Mutating a minibinder against 50S ribosomal protein L7 serine acetyltransferase

The binder covers a patch of bacterial 50S ribosomal protein L7 serine acetyltransferase where helices meet the strands and loops near the N-terminus. This surface mixes aromatic and aliphatic side chains with charged ones. All structures and outcomes here are computed, and none has been measured.

Target sequence: MFGMKVNEQITLKILEVHDTEALFNLVNRSRNSLREWLPWVDATEQSSDTRAFIKRGLLQFADGNGFQCGIWYGGTLVGVIGLHEINHMHRKTSLGYYLDKQYEGHGIMTQAVEALIKYCFDEIDLNRIEISVAVNNEKSQAIPERLGFTREGMLRDNELLNGIYSSSYIYSLLKSEFNEG

Starting binder, 93 residues: MDEKAKELIELLKKASPKNYSDLGDEDFESKEEIFEVLKEELGFSDEDIEELEEILEEMENIDLFALEKEMKEAGLPKEIFKLVVELYLLMED

This is the structural model for those sequences.
Amino acid sequence: MFGMKVNEQITLKILEVHDTEALFNLVNRSRNSLREWLPWVDATEQSSDTRAFIKRGLLQFADGNGFQCGIWYGGTLVGVIGLHEINHMHRKTSLGYYLDKQYEGHGIMTQAVEALIKYCFDEIDLNRIEISVAVNNEKSQAIPERLGFTREGMLRDNELLNGIYSSSYIYSLLKSEFNEG
Amino acid sequence: MDEKAKELIELLKKASPKNYSDLGDEDFESKEEIFEVLKEELGFSDEDIEELEEILEEMENIDLFALEKEMKEAGLPKEIFKLVVELYLLMED
Repeated sequence: MFGMKVNEQITLKILEVHDTEALFNLVNRSRNSLREWLPWVDATEQSSDTRAFIKRGLLQFADGNGFQCGIWYGGTLVGVIGLHEINHMHRKTSLGYYLDKQYEGHGIMTQAVEALIKYCFDEIDLNRIEISVAVNNEKSQAIPERLGFTREGMLRDNELLNGIYSSSYIYSLLKSEFNEG
Repeated sequence: MDEKAKELIELLKKASPKNYSDLGDEDFESKEEIFEVLKEELGFSDEDIEELEEILEEMENIDLFALEKEMKEAGLPKEIFKLVVELYLLMED
């Protein structure tokens, strides 16, 4: 069994159809915290919705246009991290992620994001990685800030979340900035 | 599982396609449609299709990162990898 091994406790693996129940259960137990920032959460009503998401991610990967990984901590699925789309002409992508609230504060997401950044720069030779984060989501903002991303600006009223418009900060990291040594 | 990925790659390497580019952008609705492409475009026999189906049925927890890399290193085009993923997903239903 192979994945993108981050360390002895953390593995990133592309979500497979067999992961449907684990992922659906993750979303359900974290629903109240996830729906605060993720507009799709309320539409995830049955395991078949999760299965469809996983299948779309596998086809996305097969097309060379990104992928969605489960974050496995000690054998438990605790989050998702993935690439939204890959622009091969301009060698850039953007990341999205979320974590089970019970596993916050262990450095899991920071390490997962760092591993995916390394893959993007070293294995698929991208130049630019973006992260978009709601301006009120300080925990999620801390990830690109710890990893040395540049905050480039703000997209005003970027998302409609629970009937209220939310602005997002745009963070970026360049390959030349990643190669400090 | 690594042994099944090797079996898959060896089976796929038997293919002698005249034109890989025709494989890339079709949406297939059934595994039978993919089997027809494999026979018509890649020269698979009925026995090759049965073997492919058995290999894929026995693959659990497939590591798609590793499979894509191994297929690329084996000289298989990305269109074949896409077909394999599509077939796998149709069989998981």

Each variant is made from the running best and compared with it, and its mutations carry forward only if it ranks higher.

The first variant is E60R, at a binder loop position with no stable target contact. It ranks about level with the start. Arginine finds no partner either, which probably explains why reversing the charge matters so little.

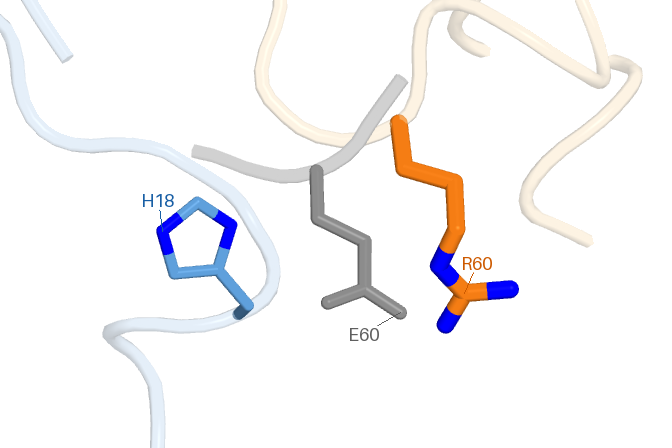
E60R with target H18, showing the old side chain in gray, the new one in orange and the target residue in blue. Dashes in these pictures mark polar contacts in a single prediction; a bond that most other predictions lack is treated as absent in the text.

L89I and E92Q change binder helix 6, where L89 rests on target L58 and L59 and E92 makes a backbone hydrogen bond to target R51. The modelled interface improves, and this becomes the running best. I89 keeps the leucine's partners and adds target K55, while Q92 keeps the hydrogen bond and adds packing against target V17. Elsewhere, binder K69 gains a salt bridge to target E123 and binder Y88 a hydrogen bond to target E16, though binder L64 leaves target L58. Broader packing may be the reason, but neither mutation can be credited alone.

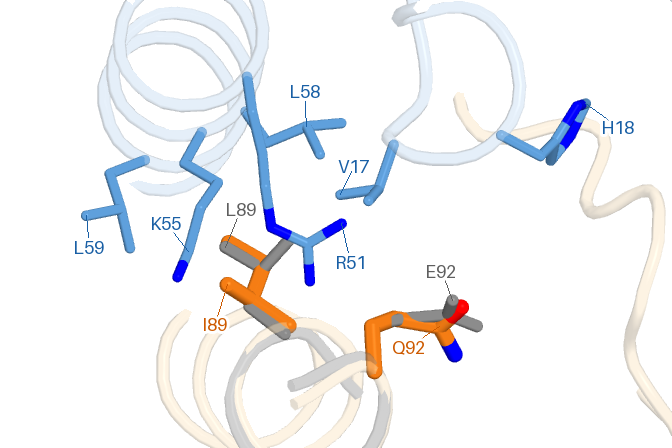
L89I and E92Q with target V17, H18, R51, K55, L58 and L59.

The next variant combines S21E, I89L and D93Y. Binder S21 in helix 2 has no lasting contact, I89 lies against target K55, L58 and L59, and the terminal D93 forms salt bridges with target R51 and K55. The combination ranks lower. L89 no longer reaches K55, and binder Q92 loses its packing on target V17. Y93 touches target V17, R51 and K55 but has no charge to offer. Either the lost salt bridges or the reduced packing could be responsible.

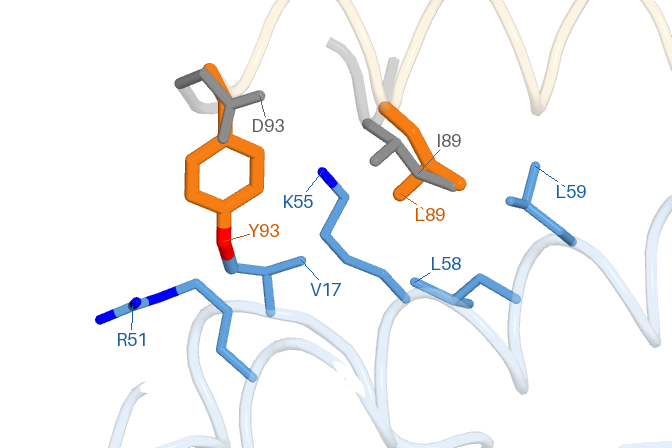
I89L and D93Y with target V17, R51, K55, L58 and L59.

Y88R replaces the helix 6 tyrosine that hydrogen-bonds to target E16. The mutation is computed to be favorable and is kept. R88 forms a salt bridge with E16, suggesting that a positive charge suits this carboxylate better than a neutral hydroxyl does. Binder D2 and D63 also pick up contacts with target M1 and G3, respectively, and binder Q92 gains a hydrogen bond to the backbone of target V17.

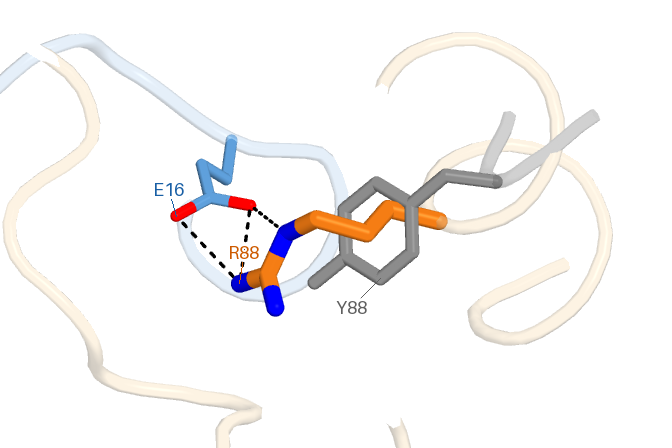
Y88R with target E16.

F28S removes a binder loop aromatic that does not engage the target. The ranking hardly moves. Serine also stays out of the interface, and the contact between binder D2 and target M1 disappears at no evident cost.

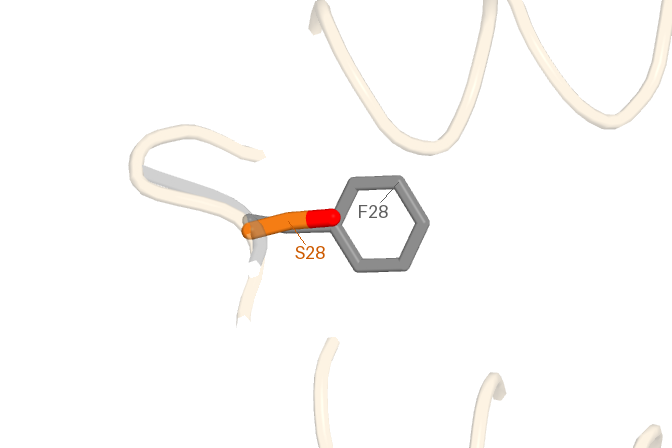
F28S, with no target residue near enough to draw.

A5I and E7R, in helix 1, come together with the loop mutation N61D. Binder A5 and E7 have no settled partners, and N61 only grazes target M1 and F2. This variant scores above the running best and replaces it. D61 forms a salt bridge with target K13, binder R88 adds packing against target E16, and binder D2 loses target M1. Since I5 and R7 stay off the target, the new charge pair is the likeliest explanation, although it is not tested alone.

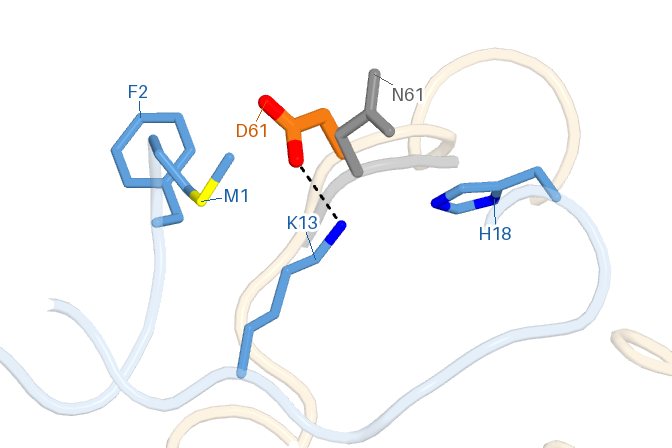
N61D with target M1, F2, K13 and H18.

L23V in helix 2 and D27Q in a loop alter binder residues with no regular target contact. The calculation is indifferent to the pair. Neither new side chain joins the interface, and binder R88 keeps its salt bridge to target E16 while losing the accompanying packing.

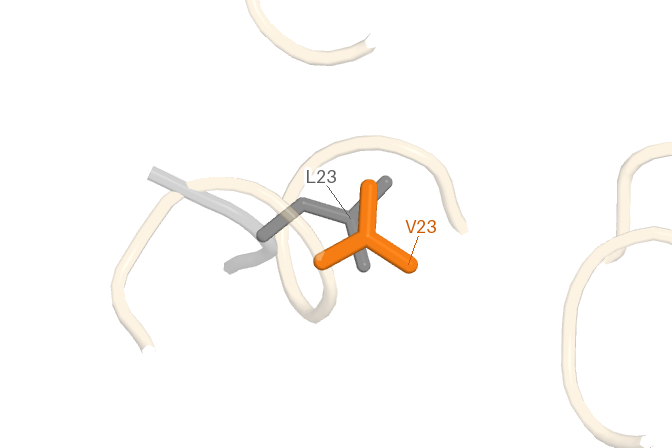
L23V, with no target residue within drawing range.

E79D shortens a helix 6 side chain that has no consistent partner on the target. It scores about the same as the running best. The charge is preserved, and aspartate likewise makes no stable contact.

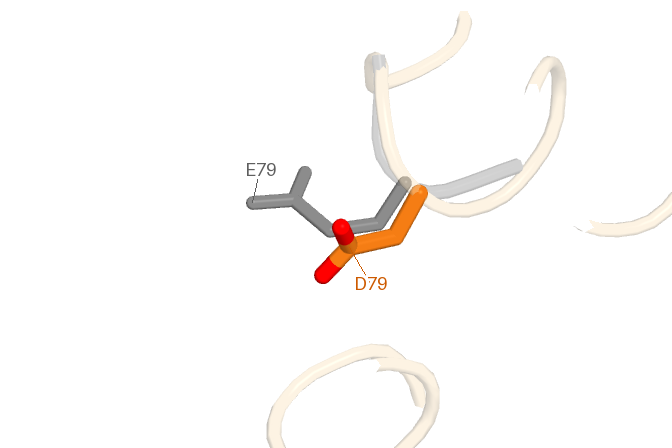
E79D, with no target residue close enough to show.

D27Q is now tried alone, again at a loop position outside the interface. The result is computed to be neutral. Q27 remains unengaged, and binder R88 once more loses its packing on target E16, which suggests that this packing counts for little.

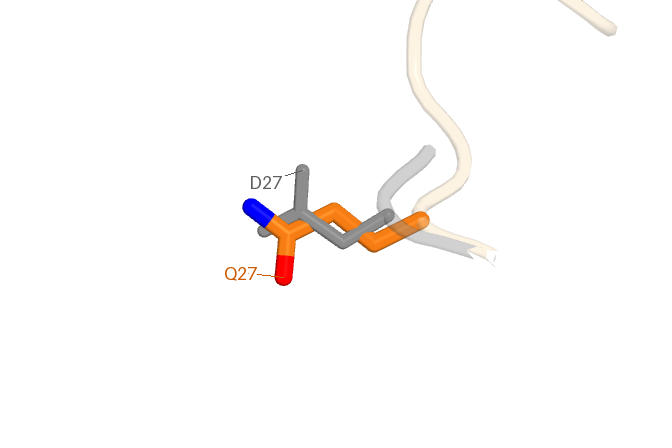
D27Q, with no target residue near enough to appear.

I89Q puts a polar amide in place of the isoleucine lying against target K55, L58 and L59. It is disfavored by the calculation. Glutamine retains K55 and L58 but loses L59, and binder R88 stops packing on target E16. The neighboring target leucines probably prefer a hydrocarbon partner, since their side chains cannot satisfy an amide's hydrogen bonds.

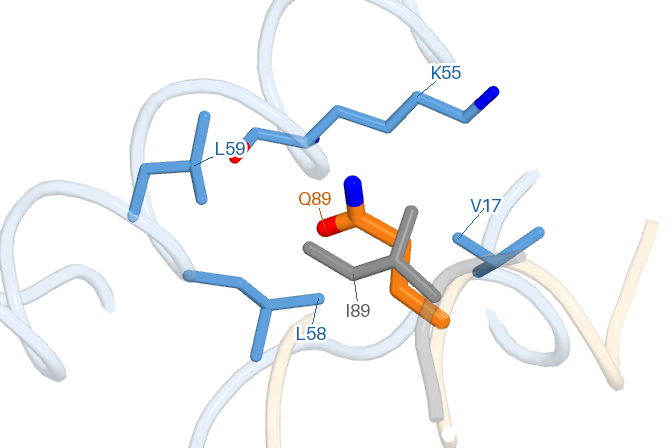
I89Q with target V17, K55, L58 and L59.

D61Y, F65Y and E68K change helix 5 and the loop before it. Binder D61 pairs with target K13, F65 sits among target M4, I14, F61, F67, C69 and Y119, and E68 leans on target F61. The modelled interface deteriorates sharply. Y61 has no stable contact, and Y65 touches only target F2, F61 and Y119. K68 stays against target F61 and hydrogen-bonds to its backbone. Binder D63, L64 and K69 also lose target G3, I14 and E123, respectively. The added hydroxyl at position 65 may fit poorly in the hydrophobic pocket, but its effect cannot be separated from the loss of D61 or the charge reversal at 68.

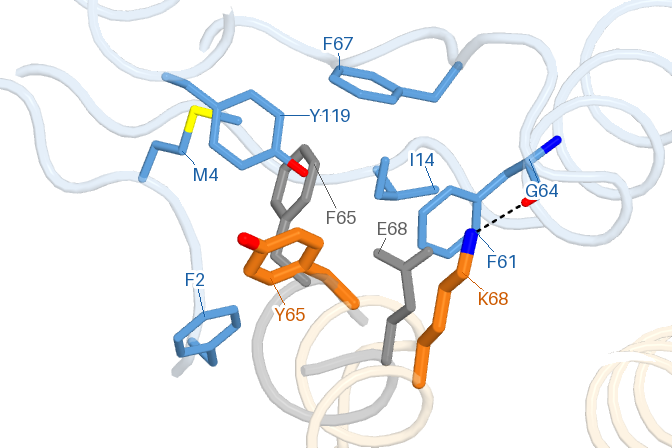
F65Y and E68K with target F2, M4, I14, F61, G64, F67 and Y119.

F81R exchanges the helix 6 ring that covers target F61 and A62 for a charged side chain. The variant scores below the running best. R81 finds no lasting partner, and binder D61, F65 and V85 lose target K13, F61 and L58, respectively, although binder L64 gains target F61. The ring likely both shields this nonpolar spot and helps seat the surrounding interface.

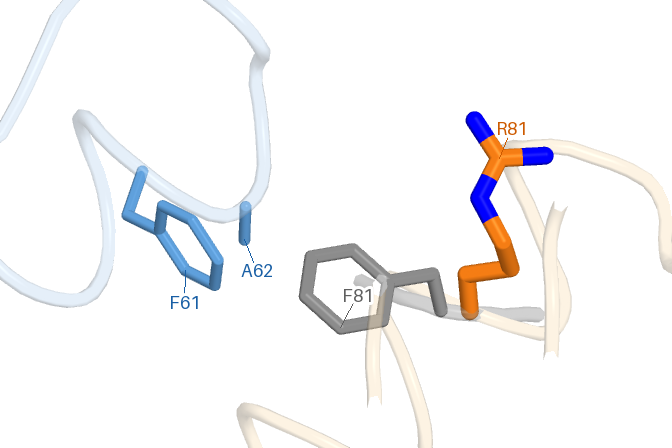
F81R with target F61 and A62.

P17A, L38F and Q92E are applied together. Binder P17, in a loop, and L38, in helix 3, do not engage the target. In the running best, Q92 hydrogen-bonds to target E16 and the backbone of V17 and H18, and rests against V17. The rank is essentially unchanged. A17 and F38 remain uninvolved. E92 keeps the backbone bonds and V17 packing, and adds packing and a hydrogen bond with target H18, but brings its negative charge near target E16. Gain and repulsion may cancel.

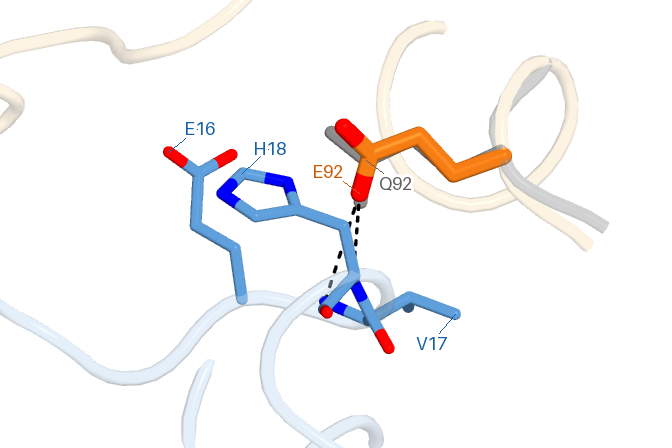
Q92E with target E16, V17 and H18.

V85Y enlarges the helix 6 residue that sits against target L58 and A62. It ranks far lower. Tyrosine keeps those partners and adds target F61, while binder R88 loses its packing on target E16 and binder Q92 its bond to the backbone of target H18. These small changes do not readily explain so large a drop. One possibility is that the ring is too bulky and shifts the helix.

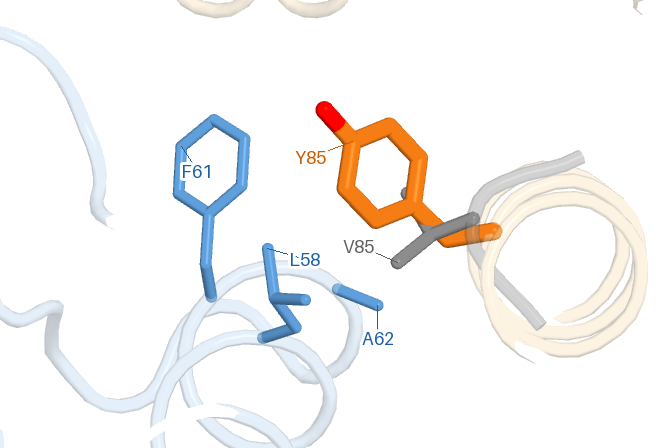
V85Y with target L58, F61 and A62.

F28S returns alongside D93E. Binder F28 is outside the interface, while D93 lies against target R51 and forms salt bridges with it and K55. The calculation neither favors nor disfavors the variant. S28 stays unengaged, E93 packs and pairs with K55 but gives up R51, and binder R88 loses its packing on target E16. An acid that pairs with K55 may be enough here.

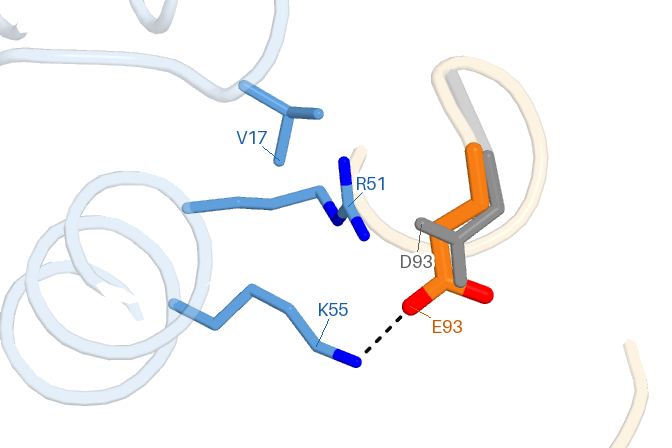
D93E with target V17, R51 and K55.

L64R and F65M alter adjacent helix 5 residues. Binder L64 touches target I14 and E16, and F65 occupies the pocket of target M4, I14, F61, F67, C69 and Y119. The pair is computed to be strongly unfavorable. The binder can no longer be placed reliably on the target, so no new contacts can be read. A charge beside the pocket, the loss of the rigid ring within it, or both may be the cause.

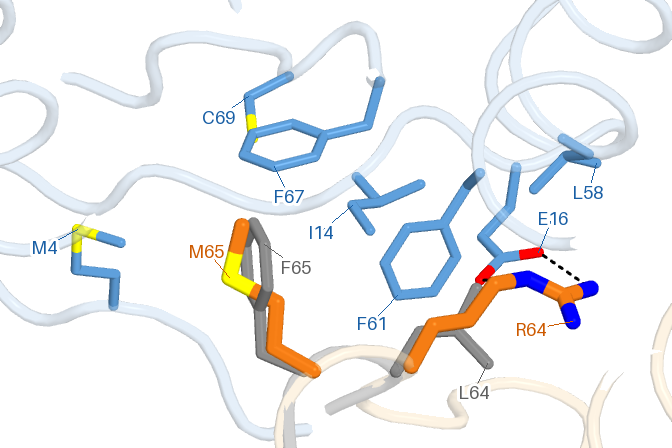
L64R and F65M with target M4, I14, E16, L58, F61, F67 and C69.

The best design overall carries A5I, E7R, N61D, Y88R, I89 in place of L89, and E92Q. It ranks far above the start, and its interface is predicted with confidence.

Final binder: MDEKIKRLIELLKKASPKNYSDLGDEDFESKEEIFEVLKEELGFSDEDIEELEEILEEMEDIDLFALEKEMKEAGLPKEIFKLVVELRILMQD

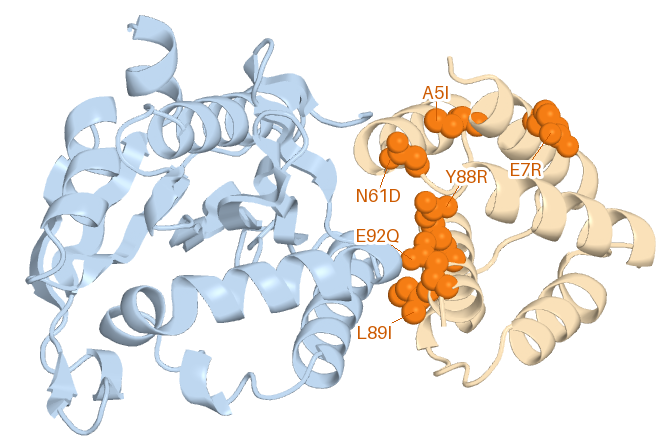
The final complex, with the target in pale blue, the binder in pale orange and side chains that differ from the start as orange spheres.

Against this target, the predictions favor a closely fitted nonpolar center on binder helices 5 and 6. Phenylalanine at 65 fills the target pocket, with leucine at 64 beside it. Phenylalanine at 81, a compact valine at 85 and isoleucine at 89 cover the target helix bearing L58, L59, F61 and A62.

Around that center, they favor complementary polar groups: arginine at binder 88 for target E16, probably an acid at 61 for target K13, and aspartate or glutamate at 93 near target R51 and K55. Glutamine or glutamate at 92 can hydrogen-bond to the backbone of target V17 and H18. Binder K69 and K82 pair with target E123 and D63, though neither is varied.

The predictions argue against arginine at binder 81, tyrosine at 85 and glutamine at 89. Replacing F65 or removing the charge at 93 also looks costly, although that evidence comes only from combined mutations. Variants confined to positions outside the interface bring no computed gain.